Side-chain chemistry of a minibinder against a PqqD family protein

An exposed strand edge poses a problem in two parts: its backbone needs hydrogen-bond partners, and the mixed nonpolar and charged side chains around it need compatible neighbours. Our target, a PqqD family protein from Bacillales, presents such an edge beside a helical surface. All structures and binding effects described here come from computation, and none has been measured.

The target sequence, possibly one domain of the protein: MKINPYVRTVDEDGEKVLFDTKRGLFYGIDEIGADIWMGIESGLDMDAIFTLMQHKYAGVSRQQLYIDIETFIAELKRSKLIKKR

The starting minibinder, 65 residues long: SATLFVEALKQFREENPELNFTLTVYVKRSGFFPFHIAFVEGASEEVLNELFDFYKDYVARKRAQ

In silico complex, binder last:
């Protein structure tokens, strides 16, 4: 997974705003979404992102956390904020 | 936050009434992953970059208060 180069970001207290400067689309993501995004920025795959987040979000079942990460990543792909491999 | 982002967009529009663009804000909520979208139509790439810079400055000003 790879971030599209025309996407710019602003950090705000663990949250982010993502700017698609090519399409005029702006996305606000909370701390959880920002954690996933930073994992993608670092070159992590989904399983690595899941491993990192299990400890931070221990109150969420492992299956639910994996589904939530998968769902968020699918939305990022559908919105063209990240590329497929 | 998404609230601060929406405030900044509104302020930018008010300070630049001569710019003719459409702003549409969608708020997606799931219990765990709120995902907010704003769509700007009719703005040039230059105006979009000005908006980005305005938002960055807006965040910095709010943190200084």
């Amino acid at each position: 997974m790879k971030i599209n180069p025309y996407v710019r970001t602003v950090d705000e207290d663990g949250e982010k705003v993502l700017f698609d400067t090519k399409r005029g689309l702006f996305y606000g993501i909370d701390e959880i979404g920002a954690d996933i995004w930073m994992g993608i920025e670092s070159g992590l795959d989904m399983d690595a992102i899941f491993t990192l987040m299990q400890h931070k979000y221990a109150g969420v079942s492992r299956q639910q956390l994996y589904i939530d990460i998968e769902t968020f990543i699918a939305e990022l792909k559908r919105s063209k904020l990240i590329k497929k491999r | 936050s998404a609230t601060l982002f929406v405030e900044a967009l509104k302020q930018f529009r008010e300070e630049n009434p001569e710019l003719n663009f459409t702003l549409t804000v969608y708020v997606k909520r799931s219990g765990f992953f709120p995902f907010h979208i704003a769509f700007v139509e009719g703005a040039s790439e230059e105006v979009l970059n000005e908006l980005f810079d305005f938002y960055k400055d807006y965040v910095a000003r709010k943190r200084a208060q």

The binder's second strand pairs with the backbone of target Gly24, Phe26 and Gly28, while its helices lie against the target's sheet. Each variant is made from, and compared with, the baseline, meaning the best design so far.

1. Introduced into the binder, p.Ala38Arg gives a predicted affinity that is compromised. Binder Ala38 sits in the pairing strand, hydrogen-bonded backbone to backbone with target Phe26. The variant cannot be placed reliably on the target, so we can only infer that a long, charged side chain fits poorly here. Alanine stays.

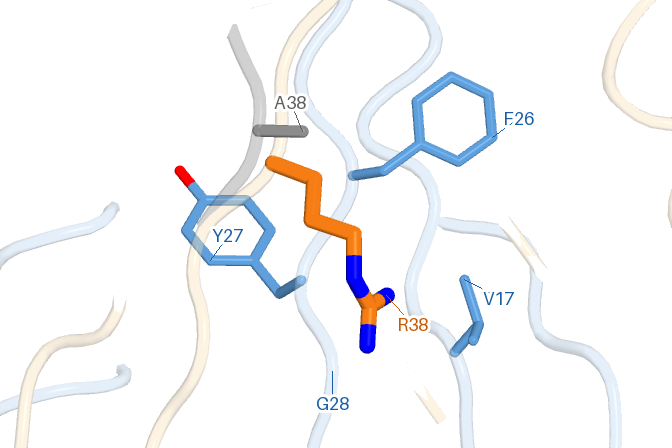
The change p.Ala38Arg near target Val17, Phe26, Tyr27 and Gly28, with the old side chain gray, the new one orange and target residues blue. Only one of the repeated predictions is pictured each time, with dashes for its possible hydrogen bonds; the description keeps to bonds found in a majority of the models.

2. If p.Phe5Met, p.Leu51Asp and p.Arg63Ala are made, the binder is expected to bind the target worse. In the baseline's helices, Phe5 and Leu51 both touch target Phe26, while Arg63 bonds to the backbone of target Asp11 and forms a salt bridge with Asp13. No dependable complex emerges. A carboxylate beside an aromatic ring or the missing salt bridge could be responsible, but the effects cannot be separated. All three changes are dropped.

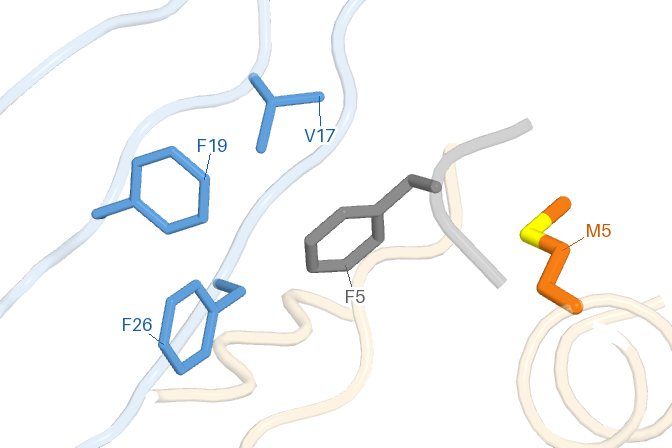
The change p.Phe5Met, with the variant laid onto the baseline's pose, near target Val17, Phe19 and Phe26.

3. Against the baseline, p.Phe5Leu likely ties on predicted binding. From the binder's first helix, phenylalanine reaches target Val17 and Phe26, whereas leucine reaches only Phe26. The tie suggests that an aromatic ring is dispensable here. The baseline is unchanged.

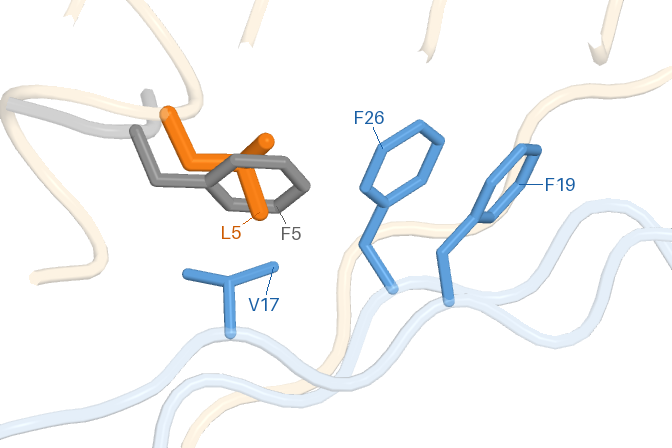
The change p.Phe5Leu near target Val17, Phe19 and Phe26.

4. Introduced into the binder, p.Lys56Glu leaves the computed affinity about the same. Either residue, in the second helix, rests against target Val10. That contact probably uses the methylene groups both possess, which would explain why reversing the charge matters little. Lysine remains.

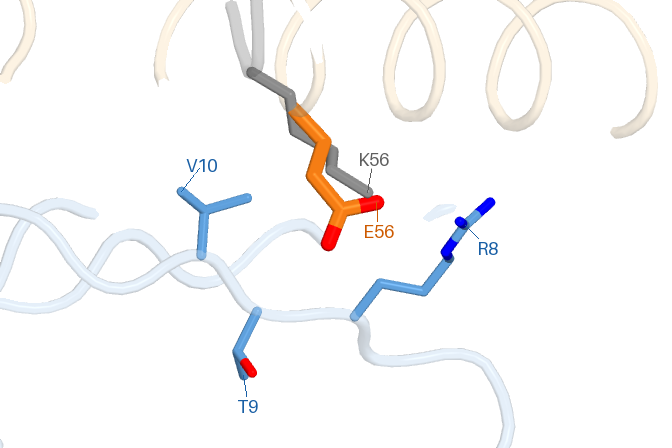
The change p.Lys56Glu near target Arg8, Thr9 and Val10.

5. If p.Lys28Ile, p.Phe52His and p.Tyr55Gln are made, the binder is predicted to bind worse. Lys28, in the binder's first strand, forms a salt bridge with target Glu75. In its second helix, Phe52 and Tyr55 cover target Val10 and Phe19, and Tyr55 hydrogen-bonds to target Glu12. The variant's position is uncertain. Losing a charge pair and making the aromatic cover more polar are both plausible costs, and none of the changes is kept.

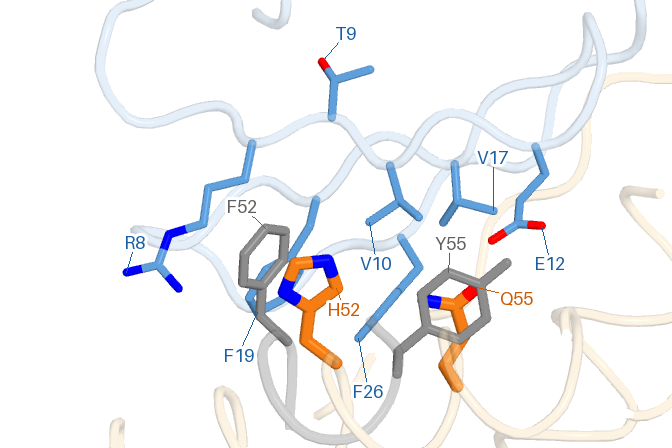
The changes p.Phe52His and p.Tyr55Gln near target Arg8, Val10, Glu12, Val17, Phe19 and Phe26.

6. Against the baseline, the combination of p.Lys28Thr, p.Leu48Ile and p.Phe52Gln likely loses on modelled binding. It again removes the binder's Lys28 charge and Phe52 ring, and it reshapes Leu48, which lies against target Thr21, Gly24 and Phe26. With no trustworthy complex and three changes together, we cannot assign blame. The baseline stands.

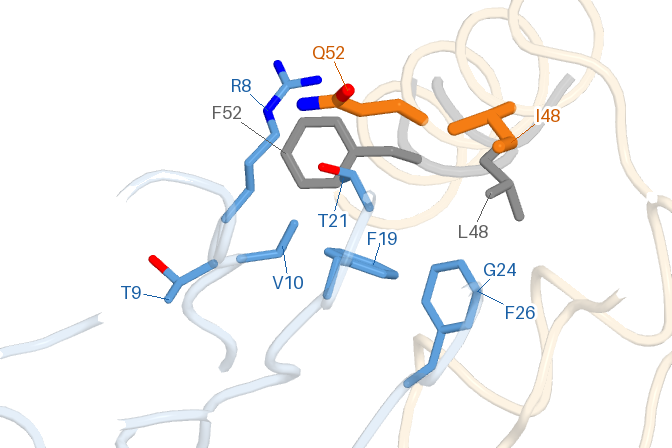
The changes p.Leu48Ile and p.Phe52Gln, with the variant laid onto the baseline's pose, near target Arg8, Val10, Phe19, Thr21, Gly24 and Phe26.

7. Introduced alone, p.Leu48Glu compromises the predicted affinity. This leucine of the binder's second helix covers an uncharged patch formed by target Thr21, Gly24 and Phe26. The new contacts cannot be read reliably, but glutamate would presumably have to shed water there without gaining a countercharge. Leucine is retained.

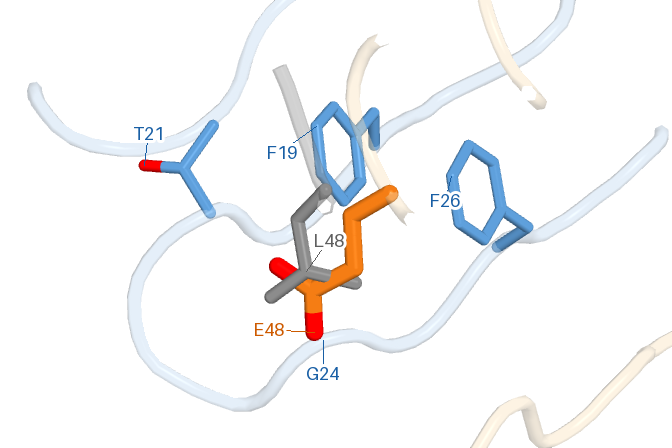
The change p.Leu48Glu near target Phe19, Thr21, Gly24 and Phe26.

8. If p.Phe39Arg is made, the binder is expected to bind the target better. In the pairing strand, old and new residues both lie against target Leu25. Arginine's hydrocarbon stem may preserve that packing while its charged tip suits the surrounding water, although the contacts alone do not explain the gain. This variant becomes the baseline.

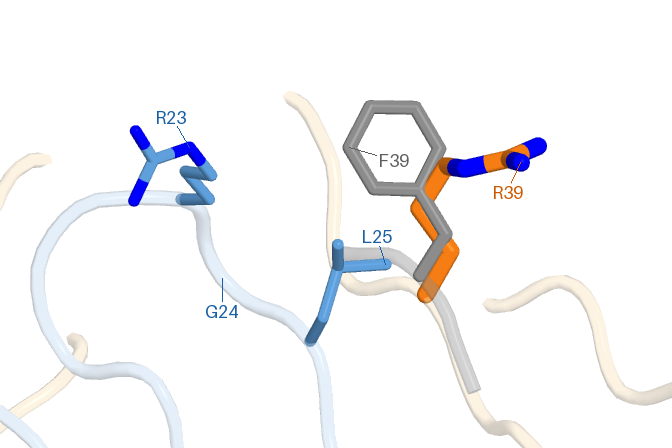
The change p.Phe39Arg near target Arg23, Gly24 and Leu25.

9. Against the baseline, p.Ser30Val likely wins on predicted binding, and by a wide margin. Ser30, in the binder's first strand, has no lasting contact with the target, whereas valine meets Thr71 and Glu75 on a target helix. Its methyl groups can pack against the carbon portions of these polar residues, and its branched shape favours a strand, so both effects may contribute. Val30 is carried forward.

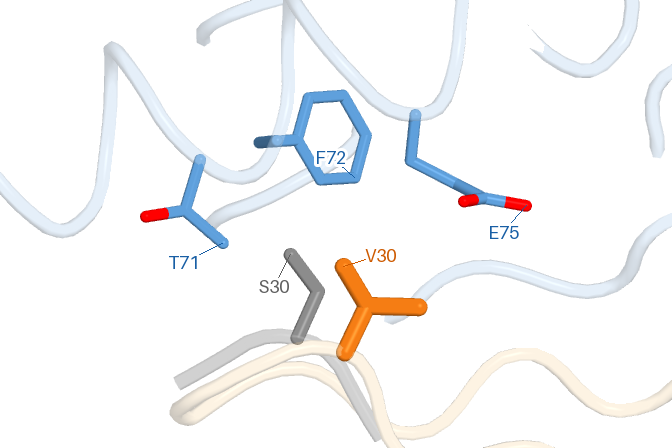
The change p.Ser30Val near target Thr71, Phe72 and Glu75.

10. Introduced into the binder, p.Phe5Ala gives an improved computed affinity. In this baseline, Phe5 touches target Val17, Phe26 and Gly28, while alanine only grazes Glu12 and Phe26. Binder Tyr55, however, now reaches target Phe26. Removing bulk may let the helices settle differently, with leucine perhaps still too large for that, but the contacts offer no firm explanation. Ala5 joins the baseline.

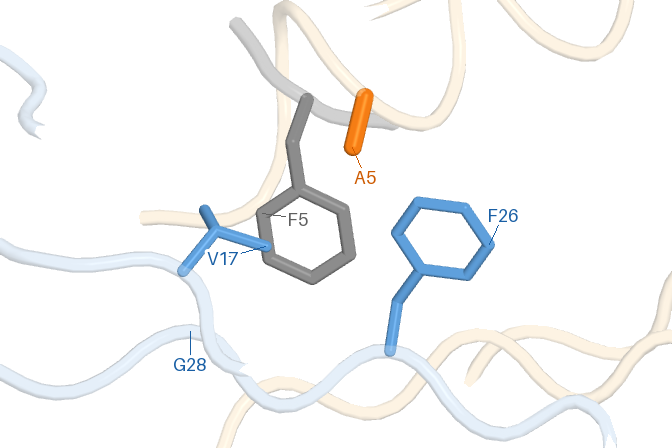
The change p.Phe5Ala near target Val17, Phe26 and Gly28.

11. If p.Phe32Val is made, the binder is predicted to bind about equally well. Phe32, in a binder loop, by now only brushes target Gln64 and Asp68, and valine rests against Asp68. The large ring seems to add little at this edge of the interface. The baseline keeps phenylalanine.

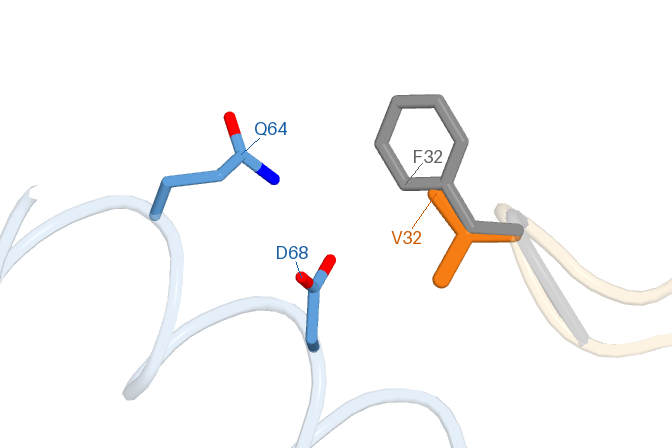
The change p.Phe32Val near target Gln64 and Asp68.

12. Against the baseline, the set of p.Leu9Val, p.Arg39Lys and p.Asn49His likely wins on computed binding. Val9, in the binder's first helix, keeps leucine's contact with target Phe26, and Lys39 keeps arginine's with target Leu25. In the second helix, His49 settles against target Thr21, which asparagine scarcely reaches. That fuller contact may help, but no single change can be credited. All three are carried forward.

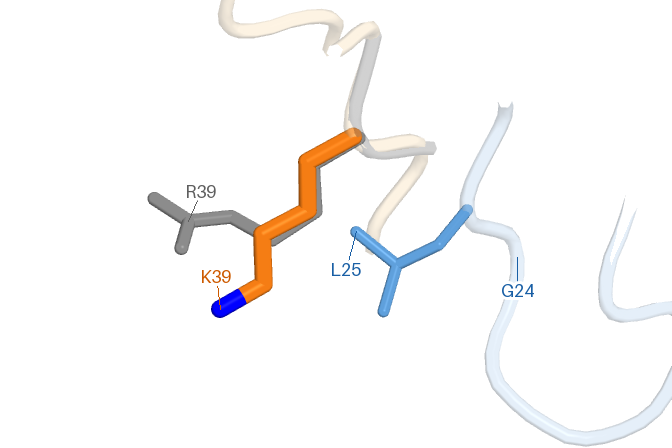
The change p.Arg39Lys near target Gly24 and Leu25.

13. Introduced into the binder, p.Val30Ser weakens the predicted affinity. Serine gives up valine's packing against target Glu75, and the salt bridge from binder Lys28 to that glutamate also disappears. This reversal supports the inference that a branched, nonpolar residue suits position 30. Valine stays.

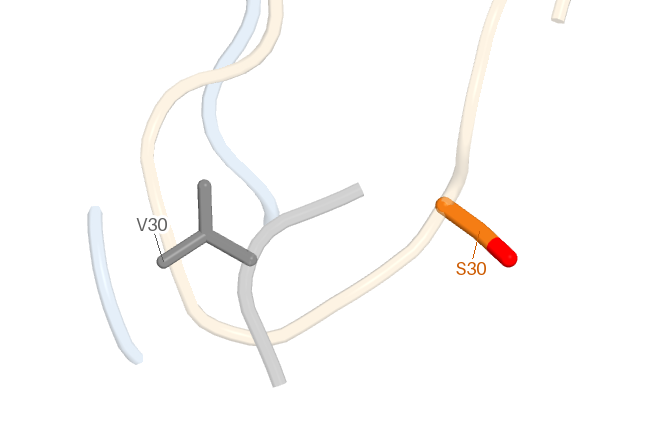
The change p.Val30Ser, with the old binder laid onto the new pose and no target residue near enough to draw.

14. If p.Val30Ile, p.Phe32Gly and p.Phe52Tyr are made, the binder is expected to bind about as well as before. Ile30 still meets target Glu75, Gly32 makes no persistent contact, and Tyr52 keeps target Arg8 and Phe19 but loses Val10. Preserving branching at 30 and a ring at 52 may be enough, although gains and losses could also cancel. The baseline is unchanged.

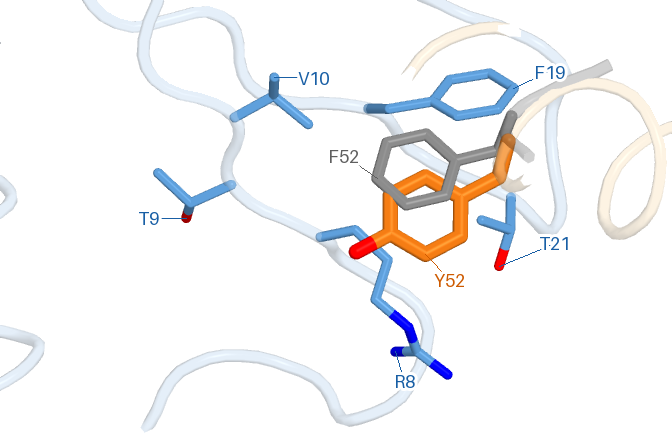
The change p.Phe52Tyr near target Arg8, Thr9, Val10, Phe19 and Thr21.

15. Against the baseline, p.Tyr55Arg likely loses heavily on predicted binding. Tyrosine covers target Val10, Val17 and Phe26 and hydrogen-bonds to Glu12. Arginine forms a salt bridge with Glu12 and still touches Val17 and Phe26, but not Val10. Binder Leu4 and Ala5 also lose their packing. A new charge pair apparently cannot replace a broad ring on this nonpolar surface, and tyrosine is retained.

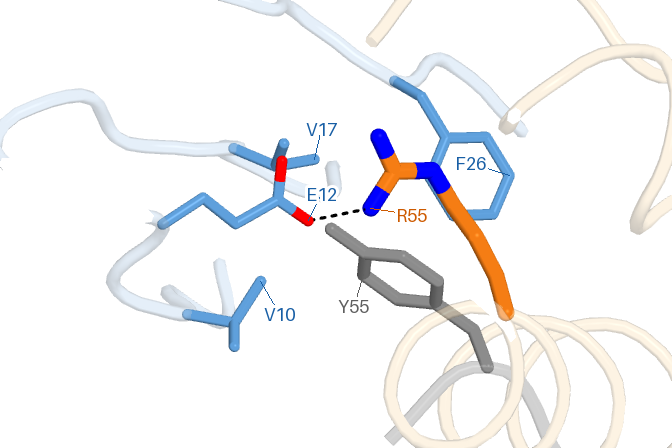
The change p.Tyr55Arg near target Val10, Glu12, Val17 and Phe26.

16. Introduced into the binder, p.Lys39Gly gives a modelled affinity that is severely compromised. Lysine lies along target Leu25, whereas glycine makes only glancing contact with Gly24 and Leu25. Phenylalanine, arginine and lysine all supply carbon for this packing. Glycine supplies no side chain, and its flexibility probably also loosens the pairing strand. Lysine stays.

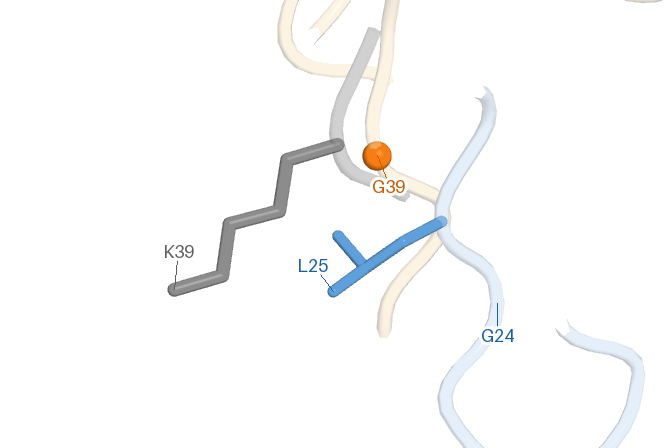
The change p.Lys39Gly near target Gly24 and Leu25.

The best design overall is variant 12, which is predicted to bind far better than the start and has a confidently modelled interface. Relative to the start, it carries p.Phe5Ala, p.Leu9Val, p.Ser30Val, p.Phe39Lys and p.Asn49His.

Its sequence: SATLAVEAVKQFREENPELNFTLTVYVKRVGFFPFHIAKVEGASEEVLHELFDFYKDYVARKRAQ

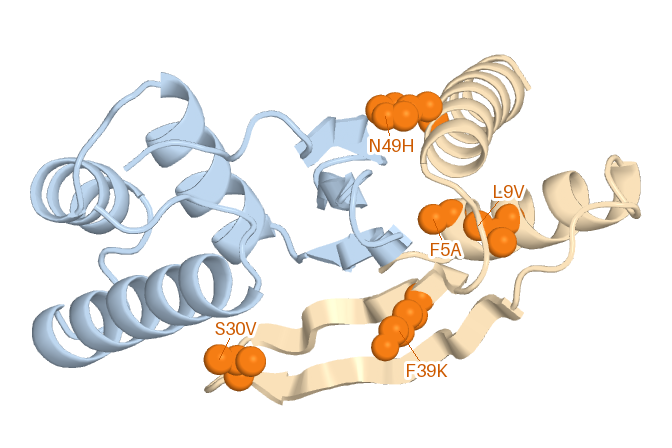
The whole final complex, with the target pale blue, the binder pale orange and the side chains that differ from the start as orange spheres.

The predictions favour a binder whose residues 36, 38 and 40 pair with the backbone of target Gly28, Phe26 and Gly24. Within that strand, they prefer alanine to arginine at 38, and a long arginine or lysine at 39, over target Leu25. Binder Phe33 and Phe35 meet the nonpolar surface around target Phe72, although no variant tests them. Facing target Glu75, a branched nonpolar residue is favoured at 30, next to the salt bridge from binder Lys28.

Over the target's sheet, the predictions favour leucine at binder position 48, tyrosine at 55 and a small residue at 5. Nonpolar Leu51 and a phenylalanine or tyrosine at 52 also appear suitable, though only combined changes support this. Positions 32 and 56 tolerate the replacements tried. The choices to avoid are serine at 30, arginine at 38, glycine at 39, glutamate at 48 and arginine at 55, even though the last of these makes a salt bridge.